Designing a minibinder against a Wallemia N(6)-L-threonylcarbamoyladenine synthase

This site on Wallemia N(6)-L-threonylcarbamoyladenine synthase is mostly helical and greasy, with methionines, prolines and small aliphatic residues interspersed with amides and a lysine. A binder has to cover the nonpolar surface without crowding it or stranding polar groups away from water. All structures and binding outcomes here are computed, not measured.

Target sequence: MRRTLLPAFKDARRRLILALESSADDTCAAVVSSHREILSNVVLKQNNIHEQYGGIHPLYAVQGHMMNIPQAINDALRLSNLSLNDMDAIATTQGPGMPGCLQIAIVAAKALAGASNKPLIGVHHMQAHALTCTLTEKTPPEFPFYTLLCSGGHTMIVDSESVHKMSILATSHDDSIGNAFDQAAKLLNIPWSLHPSNAPGAALEVFADQENIKANEVALIKEYRKKLRVPAPGQLLFSYSGLRSAFGRLVEESDKTEMTRKALARAFQAAAVAQLKDKIELALDNAPSKPSSLVVSGGVASNGYLRKSLTELTERQNMSIYFPAPSLCTDNAAMIAWAAHYKLANEDFSNPCTLMSRPKWSLEEL

Starting binder, 68 residues: DSEFYEAFLAFLQYLKDKYEKYKKKYSDDDDDDDDDVYDEYQIALQVLYRLAKYFLSKEDFEKFKKFM

The predicted pose of the binder on its target:
């Protein structure tokens, strides 16, 4: 008995959705079929603008989206070899996200839906991340499953009870693990070019070189680890600002030799991931019924130390673990189109006259 | 392309009508709080302008601009 988990789709007819995503700094468009085919997945980045400010600047992000959105749409249709009239619906991220940024994709989607006389579908950004595994996995996880979301400045554990119902089990109210990695790399003056992505947090993973710890390095790493405690013991809460502050003091006090900087990077990476493991284990201990799977999404999910550590955790818990491909862990429109397919299957359409951005939109309010 | 022109023109008129209804309804109360609605309207016009410039023929875009 084989089960391909395409559970919401009553009609075998192949449907096509063009989706748009502009909730933060990347302008995205994609075409995805109801048969789980990614026909195009366009991402237009704004990296050189935002590097000047050390993060996403709201005004420049909006301007970038305005310039990029026609090209993103055209490239998505061209690469898929399809026209707008071939679509069964037009989808857009409705929220959460940066208010001005969200409006770019929403207005474009409204205009395209009107021009093609196609249904319009608003999509929850974090729901789309949680559902990505049902697009990409050969054998998708069965609901319910836990999702670790480390994207868009978020760090949270989600009980993905069904397509339409999700509960937040743990979240960060201060900093994200992704930003904490980036800041640690900056504090250690790690060259970003160590990783092909030129991203600080990815460069920290390369610099840490966690697989090549020499015997004489272990004691120093352990001493730094003792000063980087998991916060809020016994509580389903993440805190990465405290970790970053404690780390900053250790770096300042250090002799800043390459050996010491490597030990610090190794201790930081282990401490940051230990927080994930601690809160996942606590959530599982509190669960009335243990889920069979953990899904991990977000840009940090590409970190090899994190992947290995969480795989070991799930093996001890007799759980399966799922990691989407790296290009589908970061913000993209393919996941938006896929989340919209669940709505299309039920004819759950948005009203083009009233669809508005929801910049602050809880995943529990689906 | 002519279907894009008619649809984009209809959407432009929808945006104008929506903004005019807001202005009329809240005219007694249109101090600083109106900036968010005006800003959203201007963003929508700019997005539509760029879509029209990209997707319409040169002739249709020039006609479309006359309604902006």
């Amino acid at each position: 008995m084989r089960r391909t988990l395409l559970p919401a789709f009553k009609d075998a007819r192949r449907r096509l959705i063009l989706a748009l995503e502009s909730s933060a700094d990347d302008t995205c468009a994609a075409v995805v079929s109801s048969h789980r085919e990614i026909l195009s997945n366009v991402v237009l980045k704004q990296n050189n603008i935002h590097e000047q400010y050390g993060g996403i600047h709201p005004l420049y992000a909006v301007q970038g989206h305005m310039m990029n959105i026609p090209q993103a749409i055209n490239d998505a249709l061209r690469l898929s070899n399809l026209s707008l009239n071939d679509m069964d619906a037009i989808a857009t991220t409705q929220g959460p996200g940066m208010p001005g940024c969200l409006q770019i994709a929403i207005v474009a989607a409204k205009a395209l839906a009107g021009a093609s006389n196609k249904p319009l579908i608003g999509v929850h950004h974090m729901q789309a991340h949680a559902l990505t595994c049902t697009l990409t996995e050969k054998t998708p996880p069965e609901f319910p499953f836990y999702t670790l979301l480390c994207s868009g400045g978020h760090t949270m554990i989600v009980d993905s009870e069904s397509v339409h119902k999700m509960s937040i089990l743990a979240t960060s109210h201060d900093d994200s693990i992704g930003n904490a990695f980036d800041q640690a790399a900056k504090l250690l003056n790690i060259p970003w070019s160590l990783h092909p992505s030129n991203a600080p947090g990815a460069a920290l993973e390369v610099f840490a070189d966690q697989e090549n710890i020499k015997a004489n390095e272990v004691a120093l790493i352990k001493e730094y680890r003792k000063k980087l405690r998991v916060p809020a013991p016994g509580q389903l809460l993440f805190s990465y600002s405290g970790l970053r502050s404690a780390f900053g003091r250790l770096v300042e006090e250090s002799d800043k030799t390459e050996m010491t900087r490597k030990a610090l990077a190794r201790a930081f990476q282990a401490a940051a991931v230990a927080q994930l493991k601690d809160k996942i284990e606590l959530a599982l201990d509190n669960a009335p019924s243990k889920p069979s799977s953990l899904v991990v999404s977000g840009g940090v999910a590409s970190n090899g130390y994190l992947r290995k550590s969480l795989t070991e955790l799930t093996e001890r818990q007799n759980m399966s673990i799922y990691f989407p491909a790296p290009s589908l862990c970061t913000d993209n429109a393919a996941m938006i189109a896929w989340a919209a397919h669940y709505k299309l299957a039920n004819e759950d359409f948005s009203n083009p006259c009233t669809l508005m951005s929801r910049p602050k939109w809880s995943l529990e309010e689906l | 392309d002519s279907e894009f022109y008619e649809a984009f023109l209809a959407f432009l008129q929808y945006l104008k009508d929506k903004y005019e209804k807001y202005k009329k309804k809240y005219s007694d109360d249109d101090d600083d709080d109106d900036d968010d609605v005006y800003d959203e309207y201007q963003i929508a016009l700019q997005v539509l302008y760029r879509l029209a410039k990209y997707f319409l023929s040169k002739e249709d875009f020039e006609k479309f601009k006359k309604f902006m």

The binder presents its first two helices to the site. Each trial alters the working design, meaning the best one so far.

1. Phe4→Lys replaces a first-helix ring that rests on target Leu84 and Ala115. The prediction disfavours this variant, so Phe4 stays. Lysine finds no steady partner, binder Glu3 loses its hydrogen bond to target Asn85, and binder Ile43 leaves target Met66. A flexible, charged chain is probably a poor cover for this nonpolar patch.

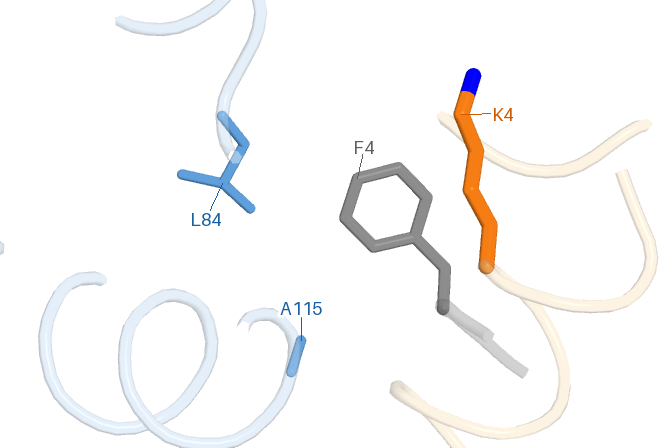
Phe4→Lys near target Leu84 and Ala115, with the old side chain gray, the new one orange and target residues blue. Here and below, any dashes link polar atoms that lie close in one sampled model; some don't hold up in repeat predictions, and the text doesn't count them.

2. Val47→Thr alters a second-helix residue lying against target Ile104, Val107 and Ala108. The modelled hold tightens, and Thr47 joins the working design. Threonine keeps Ile104 and Val107 but not Ala108, while binder Ile43 gains target Val62 and the Glu3 hydrogen bond goes. Swapping a methyl for a hydroxyl may let the helix settle differently, though the contacts do not clearly explain the gain.

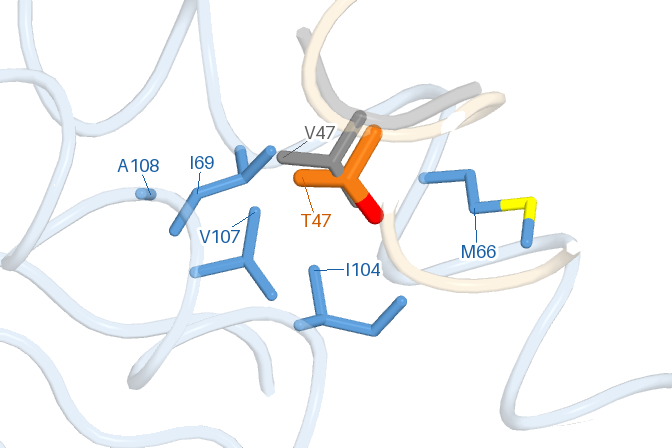
Val47→Thr among target Met66, Ile69, Ile104, Val107 and Ala108.

3. Ala44→Lys puts a long, charged chain where a second-helix methyl meets target Val107. The computed result is strongly negative for binding, and Ala44 remains. No reliable bound arrangement emerges, so there are no new contacts to read. The likely problem is too little room for lysine.

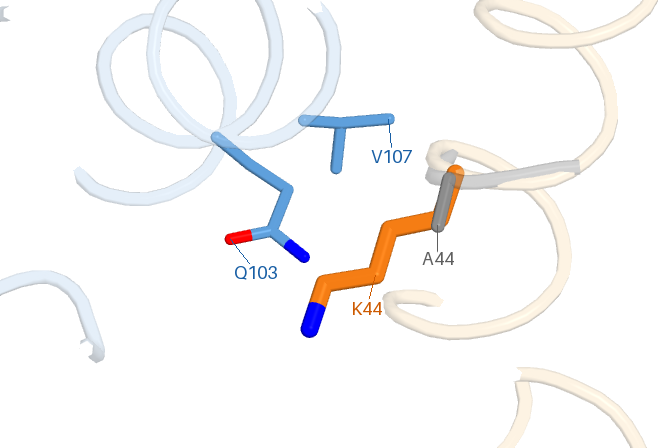
Ala44→Lys laid onto the earlier design's pose, beside target Gln103 and Val107.

4. Arg50→Ile changes a second-helix residue lying along target Met66 and Met67. In the working design it shifts predicted binding unfavourably and is dropped. Isoleucine trades Met67 for Pro70, and binder Ala44, Tyr54 and Phe55 lose touch with target Val107, Gln71 and Asn74, respectively. A short chain branched near the backbone may seat the helix less well.

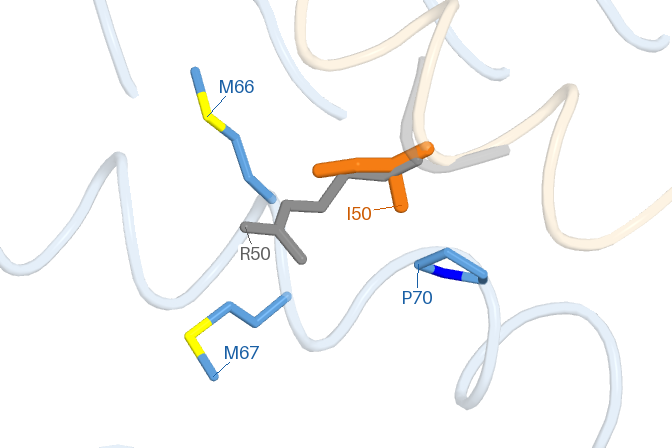
Arg50→Ile with target Met66, Met67 and Pro70.

5. Lys18→Ala and Tyr54→Glu come together. First-helix Lys18 sits near the like charge of target Lys110, while second-helix Tyr54 covers target Pro70, Gln71 and Asn74. The variant is predicted to bind much more loosely, and neither change is kept. Ala18 has no steady contact. Glu54 retains Pro70 and hydrogen bonds to Asn74, but loses Gln71, and binder Phe55 leaves Pro70 and Asn74. Losing the ring could outweigh any relief of repulsion, although the changes cannot be separated.

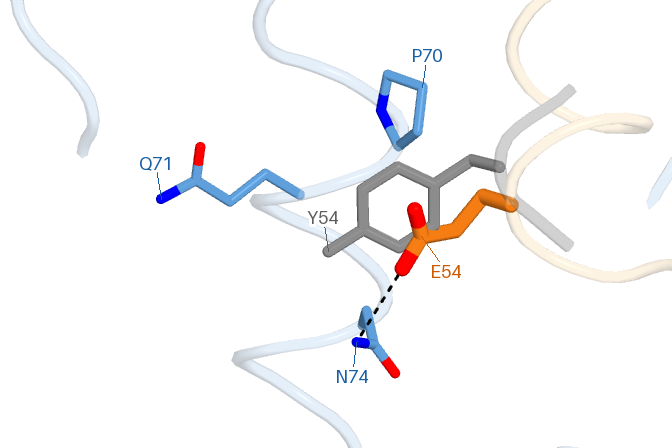
Tyr54→Glu facing target Pro70, Gln71 and Asn74.

6. Glu40→Met replaces a second-helix acid that only grazes target Gln103 and Met356. The modelled interaction is reinforced, so Met40 is carried forward. It lies against target Pro99 and Gln103, with a backbone hydrogen bond to the latter, and binder Ile43 gains target Gly100 and Ile104. A flexible nonpolar chain plausibly covers this edge without the cost of taking a carboxylate out of water.

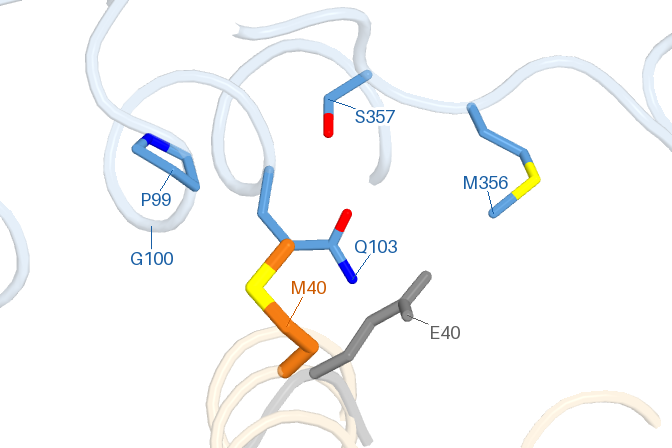
Glu40→Met near target Pro99, Gly100, Gln103, Met356 and Ser357.

7. Ala44→Ser and Tyr54→Lys alter the methyl on target Val107 and the ring over target Pro70, Gln71 and Asn74. The pair is heavily disfavoured in the prediction and is set aside. Ser44 keeps Val107 and hydrogen bonds to target Gln103, while binder Met40 loses its backbone bond. Lys54 touches Pro70 and Asn74 and hydrogen bonds to Gln71. As in trial 5, a hydrogen bond may be poor compensation for the ring, but neither change is isolated.

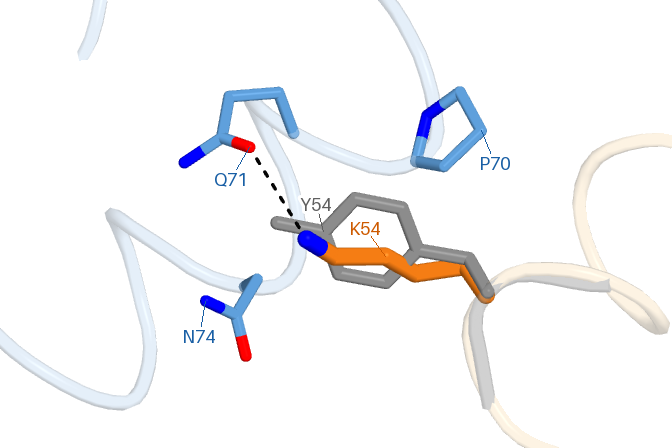
Tyr54→Lys beside target Pro70, Gln71 and Asn74.

8. Arg50→Tyr puts a ring in place of the arginine along target Met66 and Met67. The predicted hold is about the same, so Arg50 stays. Tyrosine touches only Met66, and binder Ile43 loses target Gly100. The positive charge appears dispensable, and tyrosine may supply reach that isoleucine lacks.

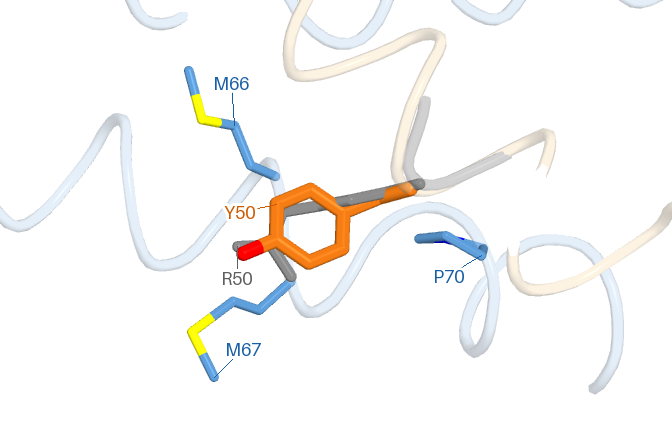
Arg50→Tyr alongside target Met66, Met67 and Pro70.

9. Ala7→Leu enlarges a first-helix residue facing target Ala115. Compared with the working design, computed binding is far worse, and alanine is retained. Leucine still touches Ala115 but adds no partner, and binder Ile43 loses target Gly100. The contacts say little about so large a drop, but extra bulk may prop the helices apart.

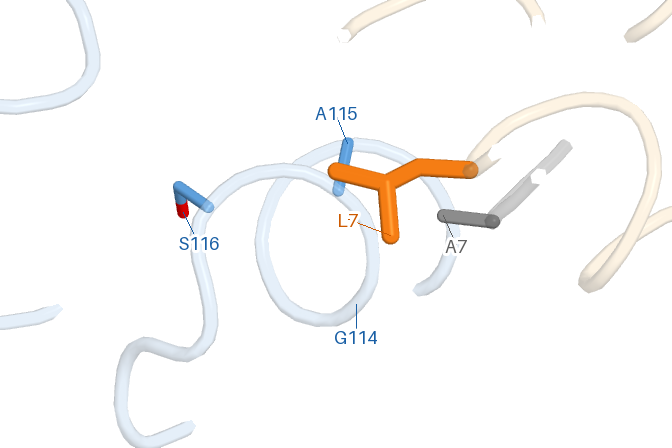
Ala7→Leu opposite target Gly114, Ala115 and Ser116.

10. Phe11→Leu accompanies Arg50→Tyr. First-helix Phe11 touches target Val107, Lys110 and Ala111, and Arg50 meets target Met66 and Met67. The pair leaves predicted binding roughly where it was and is not adopted. Leu11 gives up Val107, while Tyr50 reaches both methionines. Binder Ala7 gains target Gly114, binder Phe8 loses target Ala115, and binder Ala44 switches from Val107 to target Gln103. Since Tyr50 alone is also neutral, leucine seems an adequate substitute here.

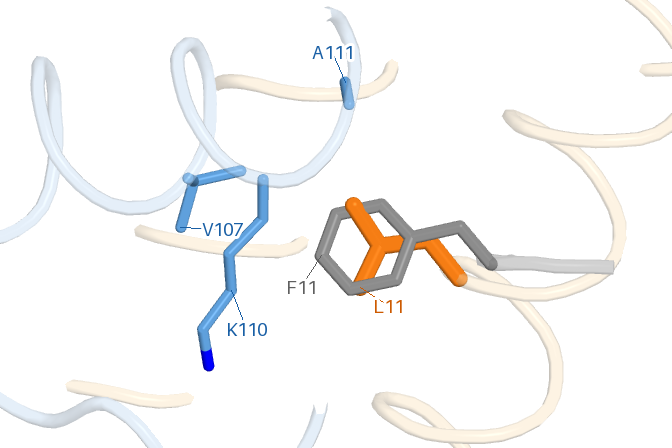
Phe11→Leu against target Val107, Lys110 and Ala111.

11. Val37→Glu and Met40→Glu add acids to the second helix. Val37 has no steady target contact, whereas Met40 rests on target Pro99 and Gln103. The binder is expected to be looser, so both changes are discarded. Glu37 finds no partner, and Glu40 keeps the backbone hydrogen bond but loses the packing. This agrees with trial 6 on methionine's value, though Glu37 could also contribute.

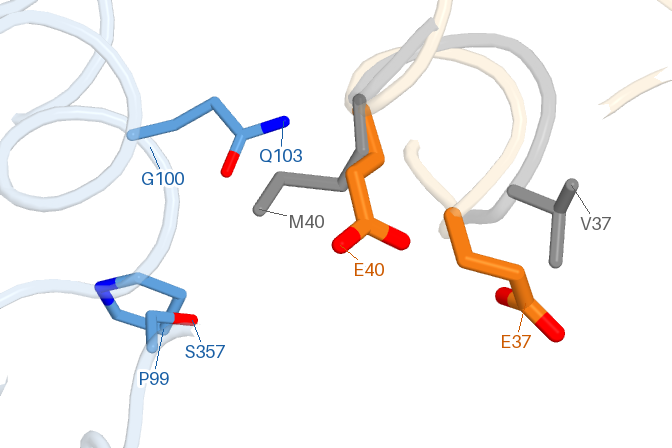
Met40→Glu and Val37→Glu, with target Pro99, Gly100, Gln103 and Ser357.

12. Thr47→Val and Arg50→Val alter the residues meeting target Ile104 and Val107, and target Met66 and Met67, respectively. The predicted interaction is badly undermined, and the working design stands. The model cannot place this binder with confidence. Undoing trial 2 while putting another short, branched chain at position 50 may compound two penalties.

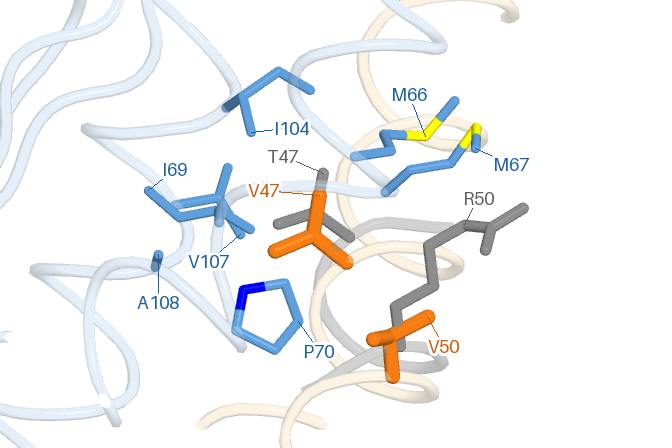
Thr47→Val and Arg50→Val near target Met66, Met67, Pro70, Ile104 and Val107.

13. Asp17→Ser and Asp60→Glu change first- and third-helix residues with no steady target contact. Predicted binding is essentially unaffected, and neither is kept. The replacements also make no lasting contact, which probably explains the indifference.

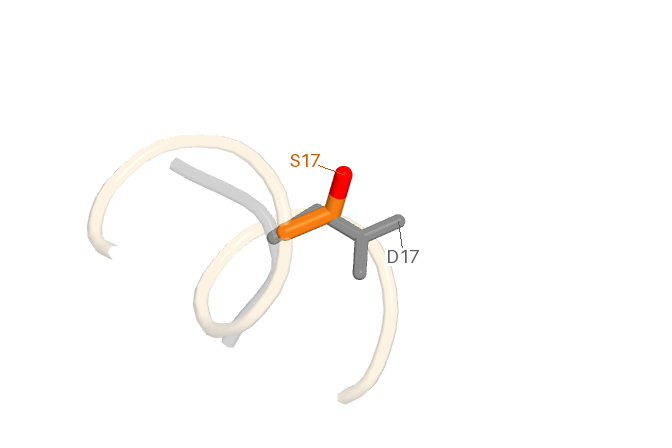
Asp17→Ser, with no target residue close enough to draw.

14. Phe11→Leu and Ala44→Ser alter the ring on target Val107, Lys110 and Ala111 and the methyl that also meets Val107. The modelled hold becomes tighter, and both are kept. Both positions release Val107, and Ser44 hydrogen bonds to target Gln103. Binder Ala7 gains target Gly114, binder Phe8 loses target Ala115, and binder Met40 loses its backbone bond. The new hydrogen bond and a reseated first helix may cooperate, but neither change is tested alone.

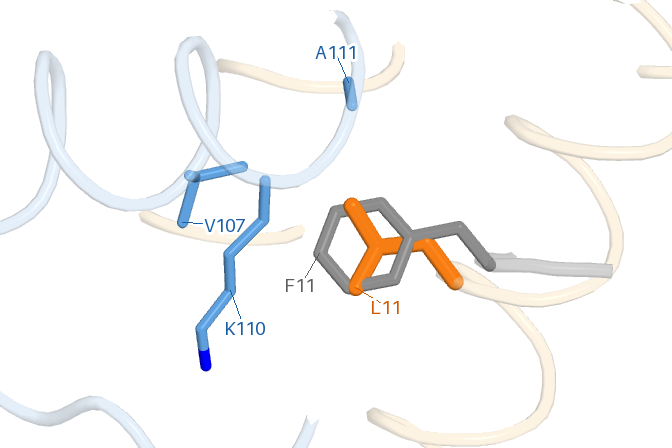
Phe11→Leu next to target Val107, Lys110 and Ala111.

The best design overall carries Phe11→Leu, Glu40→Met, Ala44→Ser and Val47→Thr. It has a confidently modelled interface and is predicted to bind far better than the start.

Final sequence: DSEFYEAFLALLQYLKDKYEKYKKKYSDDDDDDDDDVYDMYQISLQTLYRLAKYFLSKEDFEKFKKFM

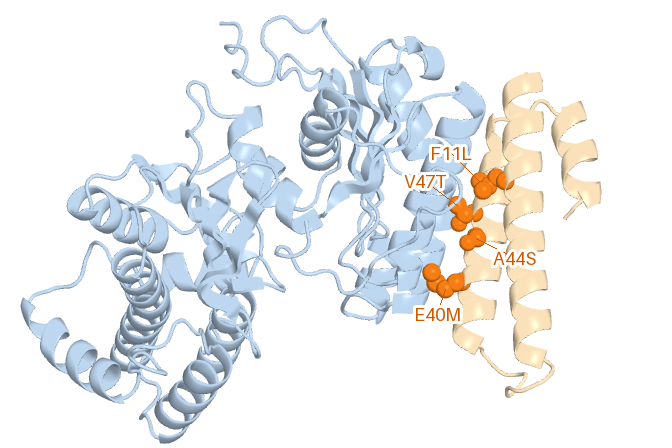
The final complex, with the target pale blue, the binder pale orange and side chains that differ from the start as orange spheres.

On the binder's first helix, the predictions favour nonpolar Phe4 over target Leu84 and Ala115, and small Ala7 against target Gly114 and Ala115. On the second, they favour Met40 on target Pro99 and Gln103, Thr47 on target Ile104 and Val107, and a long or aromatic residue at 50 along target Met66. Leu11 and a small, hydrogen-bonding Ser44 are favoured as a pair. Keeping the Tyr54 ring over target Pro70 looks prudent, though it is only replaced alongside other changes. Binder Phe8, Tyr14, Ile43, Gln46, Leu51 and Phe55 also carry the modelled interface but are untested. The predictions argue against bulk at 7, lysine at 4 or 44, an acid at 40, short branched chains at 50 and, less certainly, charge at 54.